# A helical minibinder against 3-hydroxybutyryl-CoA dehydratase

The binder covered a patch of loops and short stretches of strand on bacterial 3-hydroxybutyryl-CoA dehydratase, where hydrophobic side chains lay among charged, mostly basic ones.

Target sequence: MKGKTIKELKIGDKASIAKTITEGDVYLFAGITGDQNPAHINEEVAKNTMFKGRIAHGMLSAGLISAVLGMYLPGPGTIYMGQELKFTAPVRFGDTITAEVEIIEIIKEKVVKLKTTCTNQNKIIVVEGIATVMPPK

Starting binder, 82 residues: NLLRRNLLQIIKVGEEAARQRDADNLQNLSDSLEWAAQVFLQDLEEFPGAPEAERAATRQNRRDAKRSARRFRRLAAEVRAQ

The two are predicted to dock like this:
Amino acid sequence: MKGKTIKELKIGDKASIAKTITEGDVYLFAGITGDQNPAHINEEVAKNTMFKGRIAHGMLSAGLISAVLGMYLPGPGTIYMGQELKFTAPVRFGDTITAEVEIIEIIKEKVVKLKTTCTNQNKIIVVEGIATVMPPK
Amino acid sequence: NLLRRNLLQIIKVGEEAARQRDADNLQNLSDSLEWAAQVFLQDLEEFPGAPEAERAATRQNRRDAKRSARRFRRLAAEVRAQ
Repeated sequence: MKGKTIKELKIGDKASIAKTITEGDVYLFAGITGDQNPAHINEEVAKNTMFKGRIAHGMLSAGLISAVLGMYLPGPGTIYMGQELKFTAPVRFGDTITAEVEIIEIIKEKVVKLKTTCTNQNKIIVVEGIATVMPPK
Repeated sequence: NLLRRNLLQIIKVGEEAARQRDADNLQNLSDSLEWAAQVFLQDLEEFPGAPEAERAATRQNRRDAKRSARRFRRLAAEVRAQ
């Protein structure tokens, strides 16, 4: 399946996906990436932090942005060139995270910039940033 | 400003949790407000040359976050004490 080409894209185009973040997701992410920080995996340590318990890796939630870009907008064939990220609220186990991308700029009919956000079930932003991609030909 | 809009959303959810007497959610929102306060602090440190009006607004947002965090934490304790 081929994603949208530069000619098929316009400023304001949006796509999103949502996923409930589970304890299993967090442990799998820790295993795959090696990020074994106690804040994510050791409840006794995590309960003594400002979060009063384990939280998900910010990068796990941000990974949903990659899924939207690669699967939906622009979709398959897209080259993911860069990503700015700011983590703005914790993600707790059981939170449903919606990743949304919106085209905000098209450069030289080749490169696209998208506003990228992850929000939880309370519409609180947990990740914000800007992606830079090259759509398929 | 996205950071300010996010602060206001957290407060809104916290007010709903207060109406529901949801001590656990009040505590969780207090923690989110403490995180927001740190984000505002990081913004001040990352952009020391920003216009003073913007810096003053960011300081006020940080104060608002910390005040609301304390209020929700206090309310959670009151709900639990019943």

Every structure and every effect on binding described here was a computational prediction, not a measurement. At the start, the binder's first helix lay along target residues Asn122 to Glu128. Its second helix faced the target's Phe51 and the stretch from Lys86 to Arg92. Each trial was built on the current lead, the best design up to that point.

## 1. Gln27Glu

The binder with Gln27Glu was predicted to be comparable to the starting design, which remained the current lead. On the second helix, the glutamine had only grazed target Lys52, and the glutamate made no lasting contact. The added negative charge produced no steady salt bridge, despite the nearby lysine.

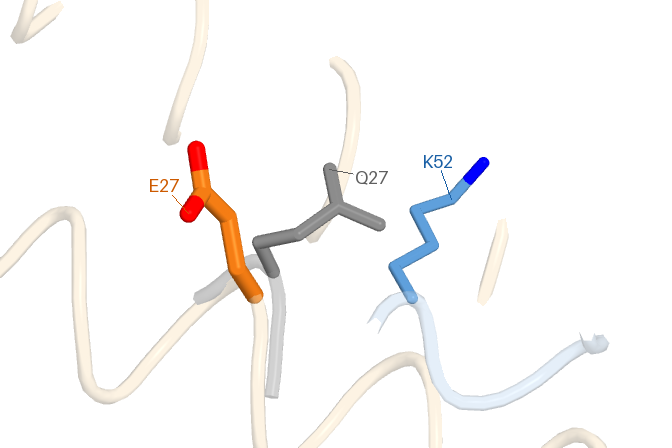
Gln27Glu near target Lys52, with the old side chain in gray, the new one in orange and the target in blue. Dashes in these pictures mark polar contacts in a single prediction; the discussion ignores those that don't recur across predictions.

## 2. Leu2Ala

For Leu2Ala, predicted binding held steady, and the replacement was not kept. At the start of the first helix, leucine had rested against target Ile125 and Glu128, whereas alanine just reached Glu128. That packing apparently contributed little.

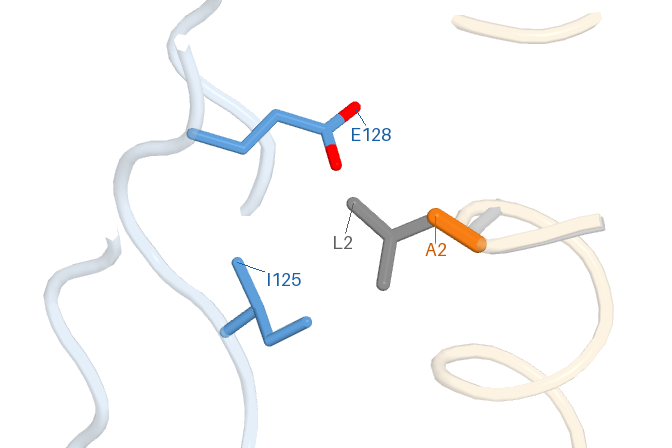
Leu2Ala with target Ile125 and Glu128.

## 3. Gln9Arg

Modelling Gln9Arg suggested poorer binding. From the first helix, glutamine had hydrogen-bonded to the backbone of target Asn122 and leaned on Lys123. With arginine, the binder could not be placed reliably. A longer, positive side chain may have been unable to keep that bond beside a lysine, and the glutamine stayed.

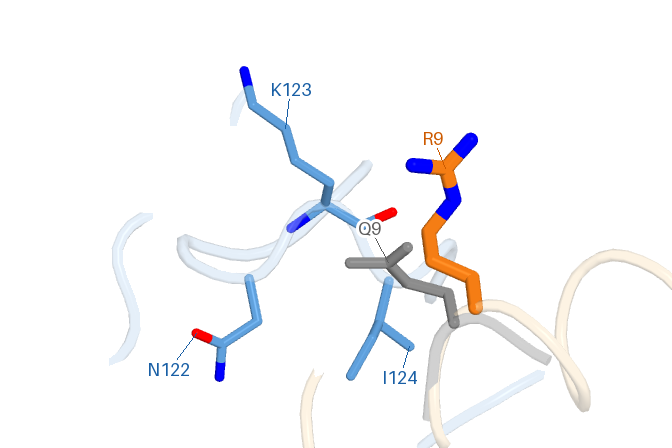
Gln9Arg with target Asn122, Lys123 and Ile124.

## 4. Val39His

Computationally, the binder carrying Val39His bound less well than the current lead and was dropped. This second-helix valine had lightly brushed target Lys86, Phe87 and Thr88, and histidine left the binding geometry uncertain. Such faint contacts hardly explained the loss, though there may have been too little room for a polar ring.

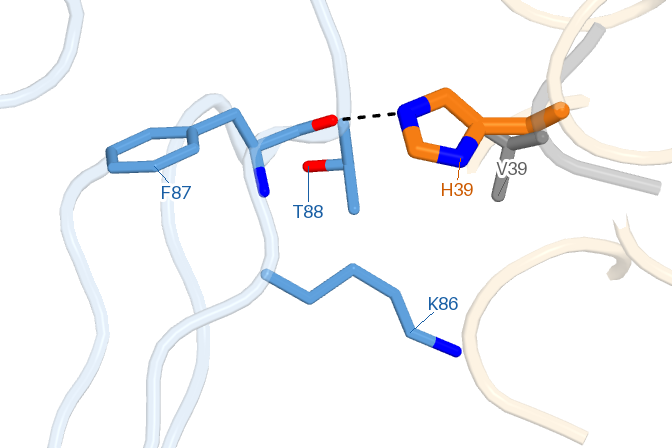
Val39His with target Lys86, Phe87 and Thr88.

## 5. Gln9Glu

The binder with Gln9Glu was a weaker predicted hit than the current lead, so glutamine was again retained. No dependable arrangement of the complex emerged. Glutamate has nearly the shape of glutamine but lacks its hydrogen-bond donor. Since either charge had fared worse, the neutral amide and its bond to the backbone of target Asn122 probably mattered.

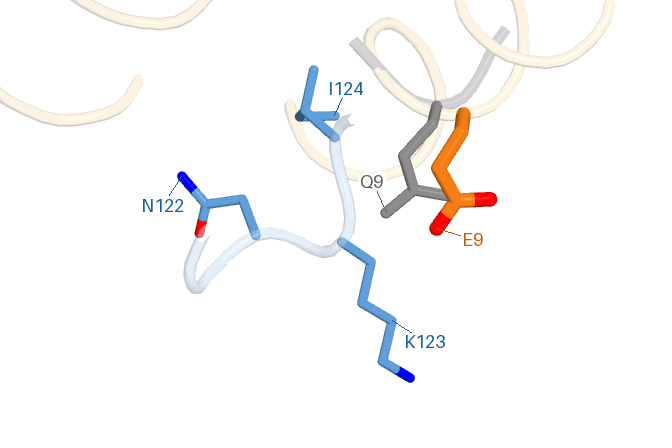
Gln9Glu beside target Asn122, Lys123 and Ile124.

## 6. Val13Asn

For Val13Asn, computed binding was lower, and valine stayed. It had sat against target Asn122, one helical turn beyond binder Gln9. The asparagine variant had no well-defined position on the target. Although the partner was polar, this contact seemed to prefer a compact nonpolar side chain to a second amide.

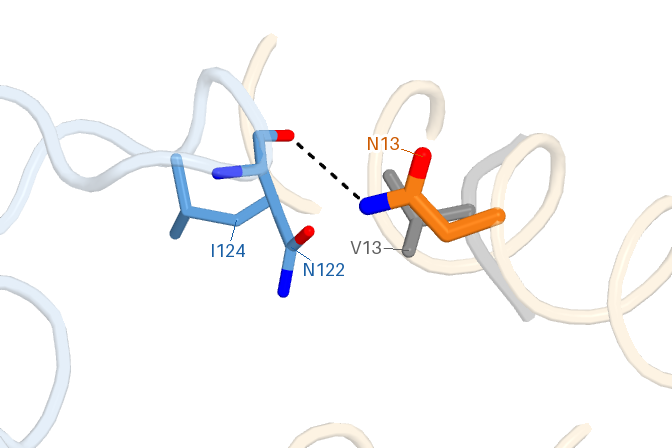
Val13Asn with target Asn122 and Ile124.

## 7. Gln9Ser and Trp35Met

Modelling Gln9Ser with Trp35Met pointed to poorer binding, and neither was kept. On the second helix, Trp35 had nestled against target Phe51, Phe87, Thr88, Ala89 and Pro90 while hydrogen-bonding to the Phe87 backbone. Methionine offers neither the broad ring nor its NH, and serine may have been too short to reach target Asn122. The complex was poorly defined, and either replacement could have been responsible.

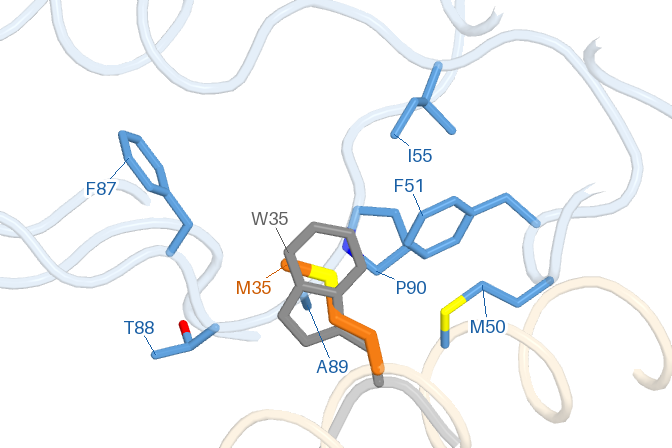
Trp35Met among target Met50, Phe51, Ile55 and Phe87 to Pro90.

## 8. Ser32Asp

In the calculation, the binder carrying Ser32Asp bound more favorably, and it became the current lead. Serine, on the second helix, had scarcely reached target Pro90. Aspartate settled against that proline and formed a salt bridge with target Arg92. Binder Asp31 lost its own bridge to the arginine, while the backbone of binder Asn28 gained a hydrogen bond to it. Position 32 seemed the better place for a short acid to engage Arg92.

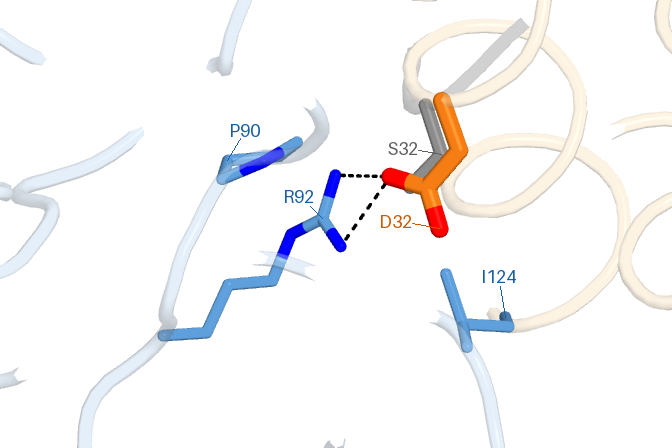
Ser32Asp with target Pro90, Arg92 and Ile124.

## 9. Leu3Ser and Ala36Glu

The binder with Leu3Ser and Ala36Glu was predicted to be weaker than the current lead and was set aside. On the first helix, serine gave up leucine's glancing contacts with target Lys86, Thr88 and Glu128. On the second, glutamate just reached Thr88, where alanine had made no regular contact.

Binder Asn28 lost hold of target Arg92, and binder Asp32 came off Pro90. New contacts from binder Arg5 to target Ile125 and from binder Trp35 to target Met50 apparently did not compensate. The two replacements' effects could not be separated.

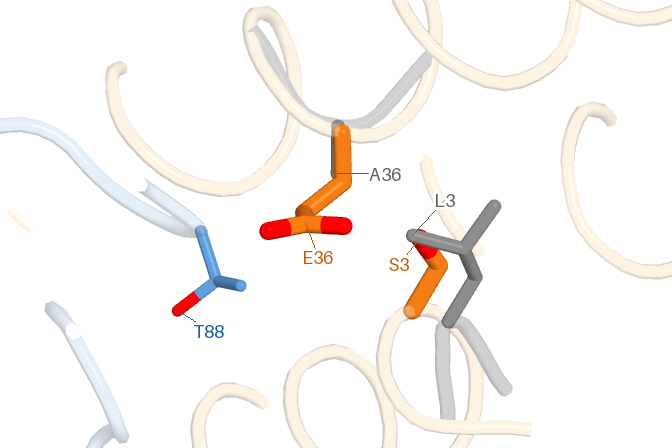
Leu3Ser and Ala36Glu with target Thr88, the old binder superimposed on the new pose.

## 10. Asn6Ile and Trp35Ile

For Asn6Ile with Trp35Ile, predicted binding was far lower, and both were discarded. Asn6, on the first helix, had lain against target Ile125 and hydrogen-bonded to its backbone, much as Trp35 did with target Phe87. An isoleucine side chain can make neither bond, and the variant had no trustworthy placement. Both helices may have lost an anchor, though each one's share was unknown.

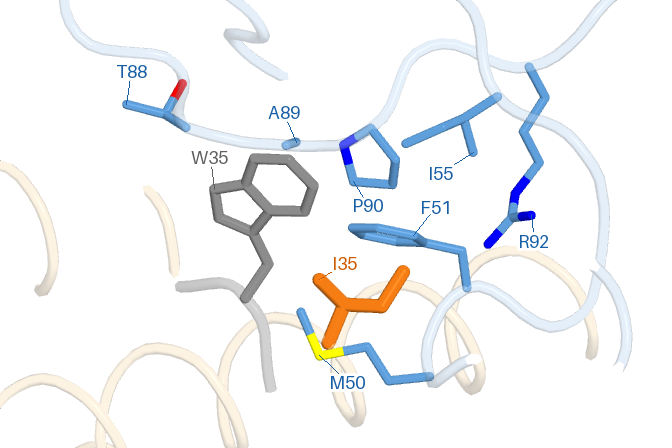
Trp35Ile with target Met50, Phe51, Ile55, Thr88 to Pro90 and Arg92.

## 11. Ala36Ser

Modelling Ala36Ser suggested essentially unchanged binding, so the current lead kept alanine. Neither side chain touched the target consistently, which probably explained why the added hydroxyl made so little difference.

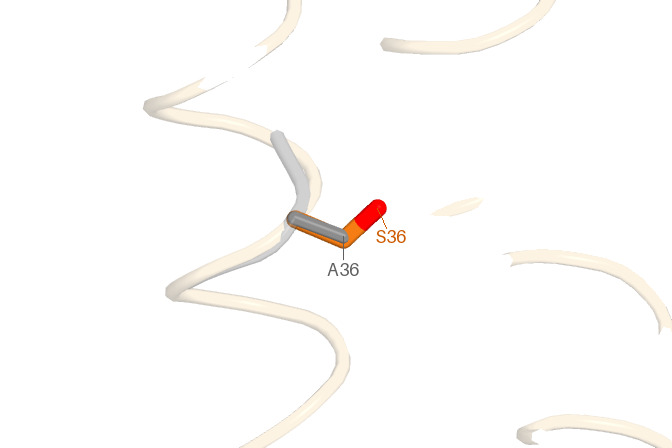
Ala36Ser, with no target residue near enough to be drawn.

## 12. Trp35His

Computationally, the binder carrying Trp35His bound less favorably than the current lead, and tryptophan stayed. Histidine still met target Phe51, Ala89 and Pro90 and added Met50, but it lost the contacts with Phe87 and Thr88, including the backbone hydrogen bond. The smaller ring probably could not span the site.

Elsewhere, binder Leu2 picked up target Thr88, and binder Arg5 reached target Ile125 and the Lys123 backbone. Binder Asn28 and Asp32 parted from target Arg92 and Pro90, respectively, suggesting that the whole binder had shifted.

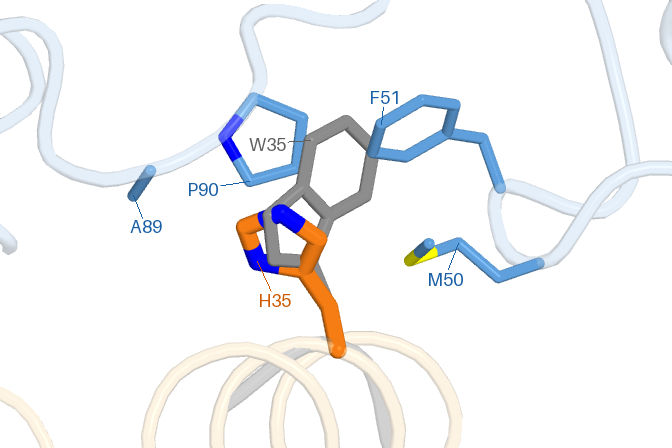
Trp35His with target Met50, Phe51, Ala89 and Pro90, the old binder superimposed on the new pose.

## 13. Leu3Arg

The binder with Leu3Arg was a stronger predicted hit and became the current lead, retaining Ser32Asp. Where leucine had only skimmed target Lys86, Thr88 and Glu128, arginine lay against Lys86 and formed a salt bridge with Glu128. This brought two positive charges close together, but the new ion pair and packing apparently outweighed the repulsion.

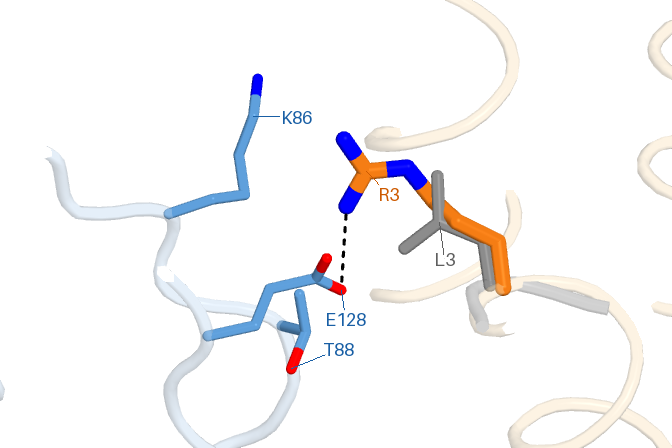
Leu3Arg with target Lys86, Thr88 and Glu128.

## 14. Asp31Glu

For Asp31Glu, computed binding was higher, and the replacement was carried forward. By this stage, the second-helix aspartate had only marginal contact with target Met50, Phe51, Lys52 and Arg92. Glutamate fitted against Met50 and Phe51 and restored the salt bridge to Arg92, while binder Asn28 gained a further hydrogen bond to that arginine. With the charge unchanged, the benefit most likely came from the reach of the extra methylene.

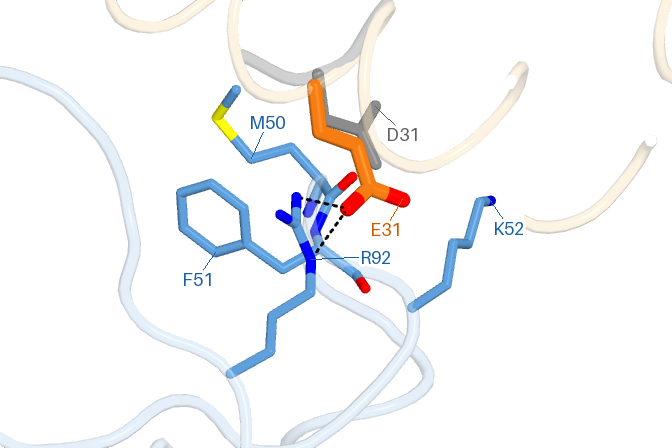
Asp31Glu with target Met50, Phe51, Lys52 and Arg92.

## 15. Asn28Gln and Trp35His

Modelling Asn28Gln with Trp35His suggested much poorer binding, and the current lead stood. On the second helix, Gln28 still touched target Arg92 but lacked asparagine's hydrogen bonds to it. His35 again lost target Phe87, and binder Glu31 moved from target Met50 and Phe51 to Lys52. Histidine alone had already hurt an earlier lead. The larger drop here may have reflected an added cost from Gln28, but that replacement was never tried by itself.

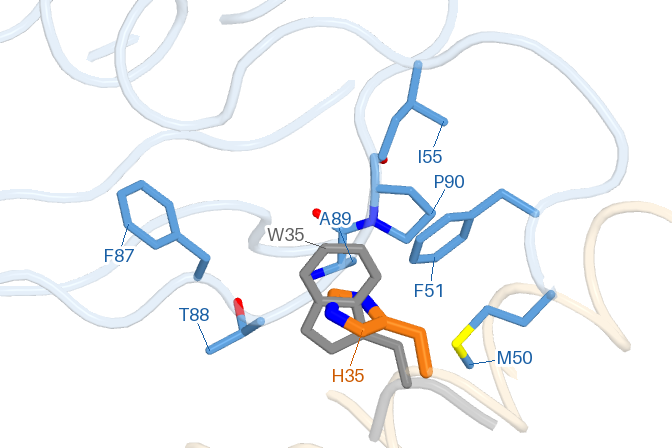
Trp35His among target Met50, Phe51, Ile55 and Phe87 to Pro90.

## 16. Asn25Gln and Leu29Met

In the calculation, the binder carrying Asn25Gln and Leu29Met bound more favorably than the current lead, and both second-helix replacements were kept. Gln25 just reached target Asn122, where asparagine had made no persistent contact. Met29 rested against target Ile124, which leucine had only grazed. Methionine's longer, flexible chain plausibly suited that hydrophobic neighbor, but the gain could be credited only to the pair.

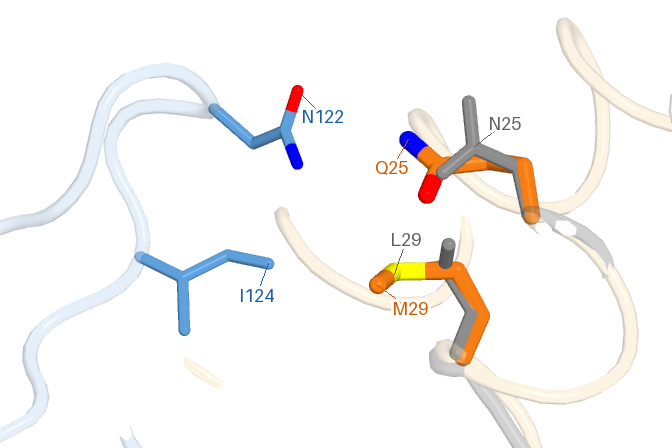
Asn25Gln and Leu29Met with target Asn122 and Ile124.

## The final design

The best design overall came from trial 16 and carried Leu3Arg, Asn25Gln, Leu29Met, Asp31Glu and Ser32Asp. Its predicted binding was far better than that of the start, and its interface was modelled with confidence. Target Lys86, originally in a salt bridge with binder Asp43, now paired with binder Glu46.

Final sequence: NLRRRNLLQIIKVGEEAARQRDADQLQNMSEDLEWAAQVFLQDLEEFPGAPEAERAATRQNRRDAKRSARRFRRLAAEVRAQ

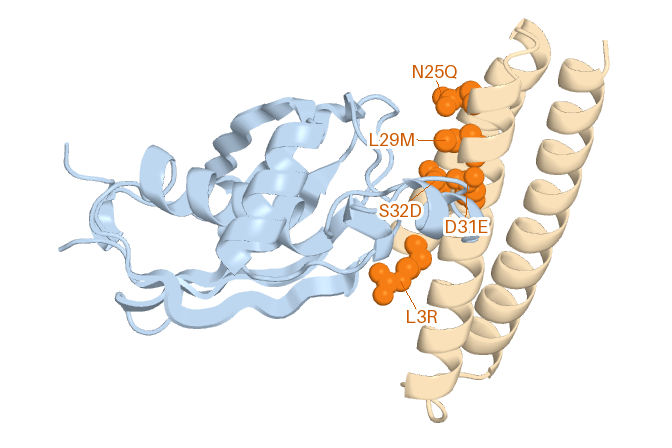
The whole final complex, with the target in pale blue, the binder in pale orange and the side chains that differ from the start as orange spheres.

## What this target wants from a binder

The predictions favored tryptophan at binder position 35, broad enough to cover target Phe51 and Phe87 to Pro90 while bonding to the Phe87 backbone. Around target Arg92, they favored a polar cluster from the binder: asparagine at 28, the longer acid glutamate at 31 and aspartate at 32.

Along the first helix, the preferred binder had arginine at 3 to pair with target Glu128, neutral amides at 6 and 9 to bond with the target backbone, and a compact hydrophobic residue at 13. Methionine at 29, against target Ile124, was favored together with glutamine at 25. The evidence for positions 6, 25, 28 and 29 came only from paired replacements and was therefore less certain. Leu2Ala, Gln27Glu and Ala36Ser made little difference.

The predictions argued against shrinking binder Trp35, placing either charge at 9, putting asparagine at 13 or histidine at 39, and combining serine at 3 with glutamate at 36. Added charge was favored where it reached a partner and formed a salt bridge, and mere proximity to a basic residue was not enough.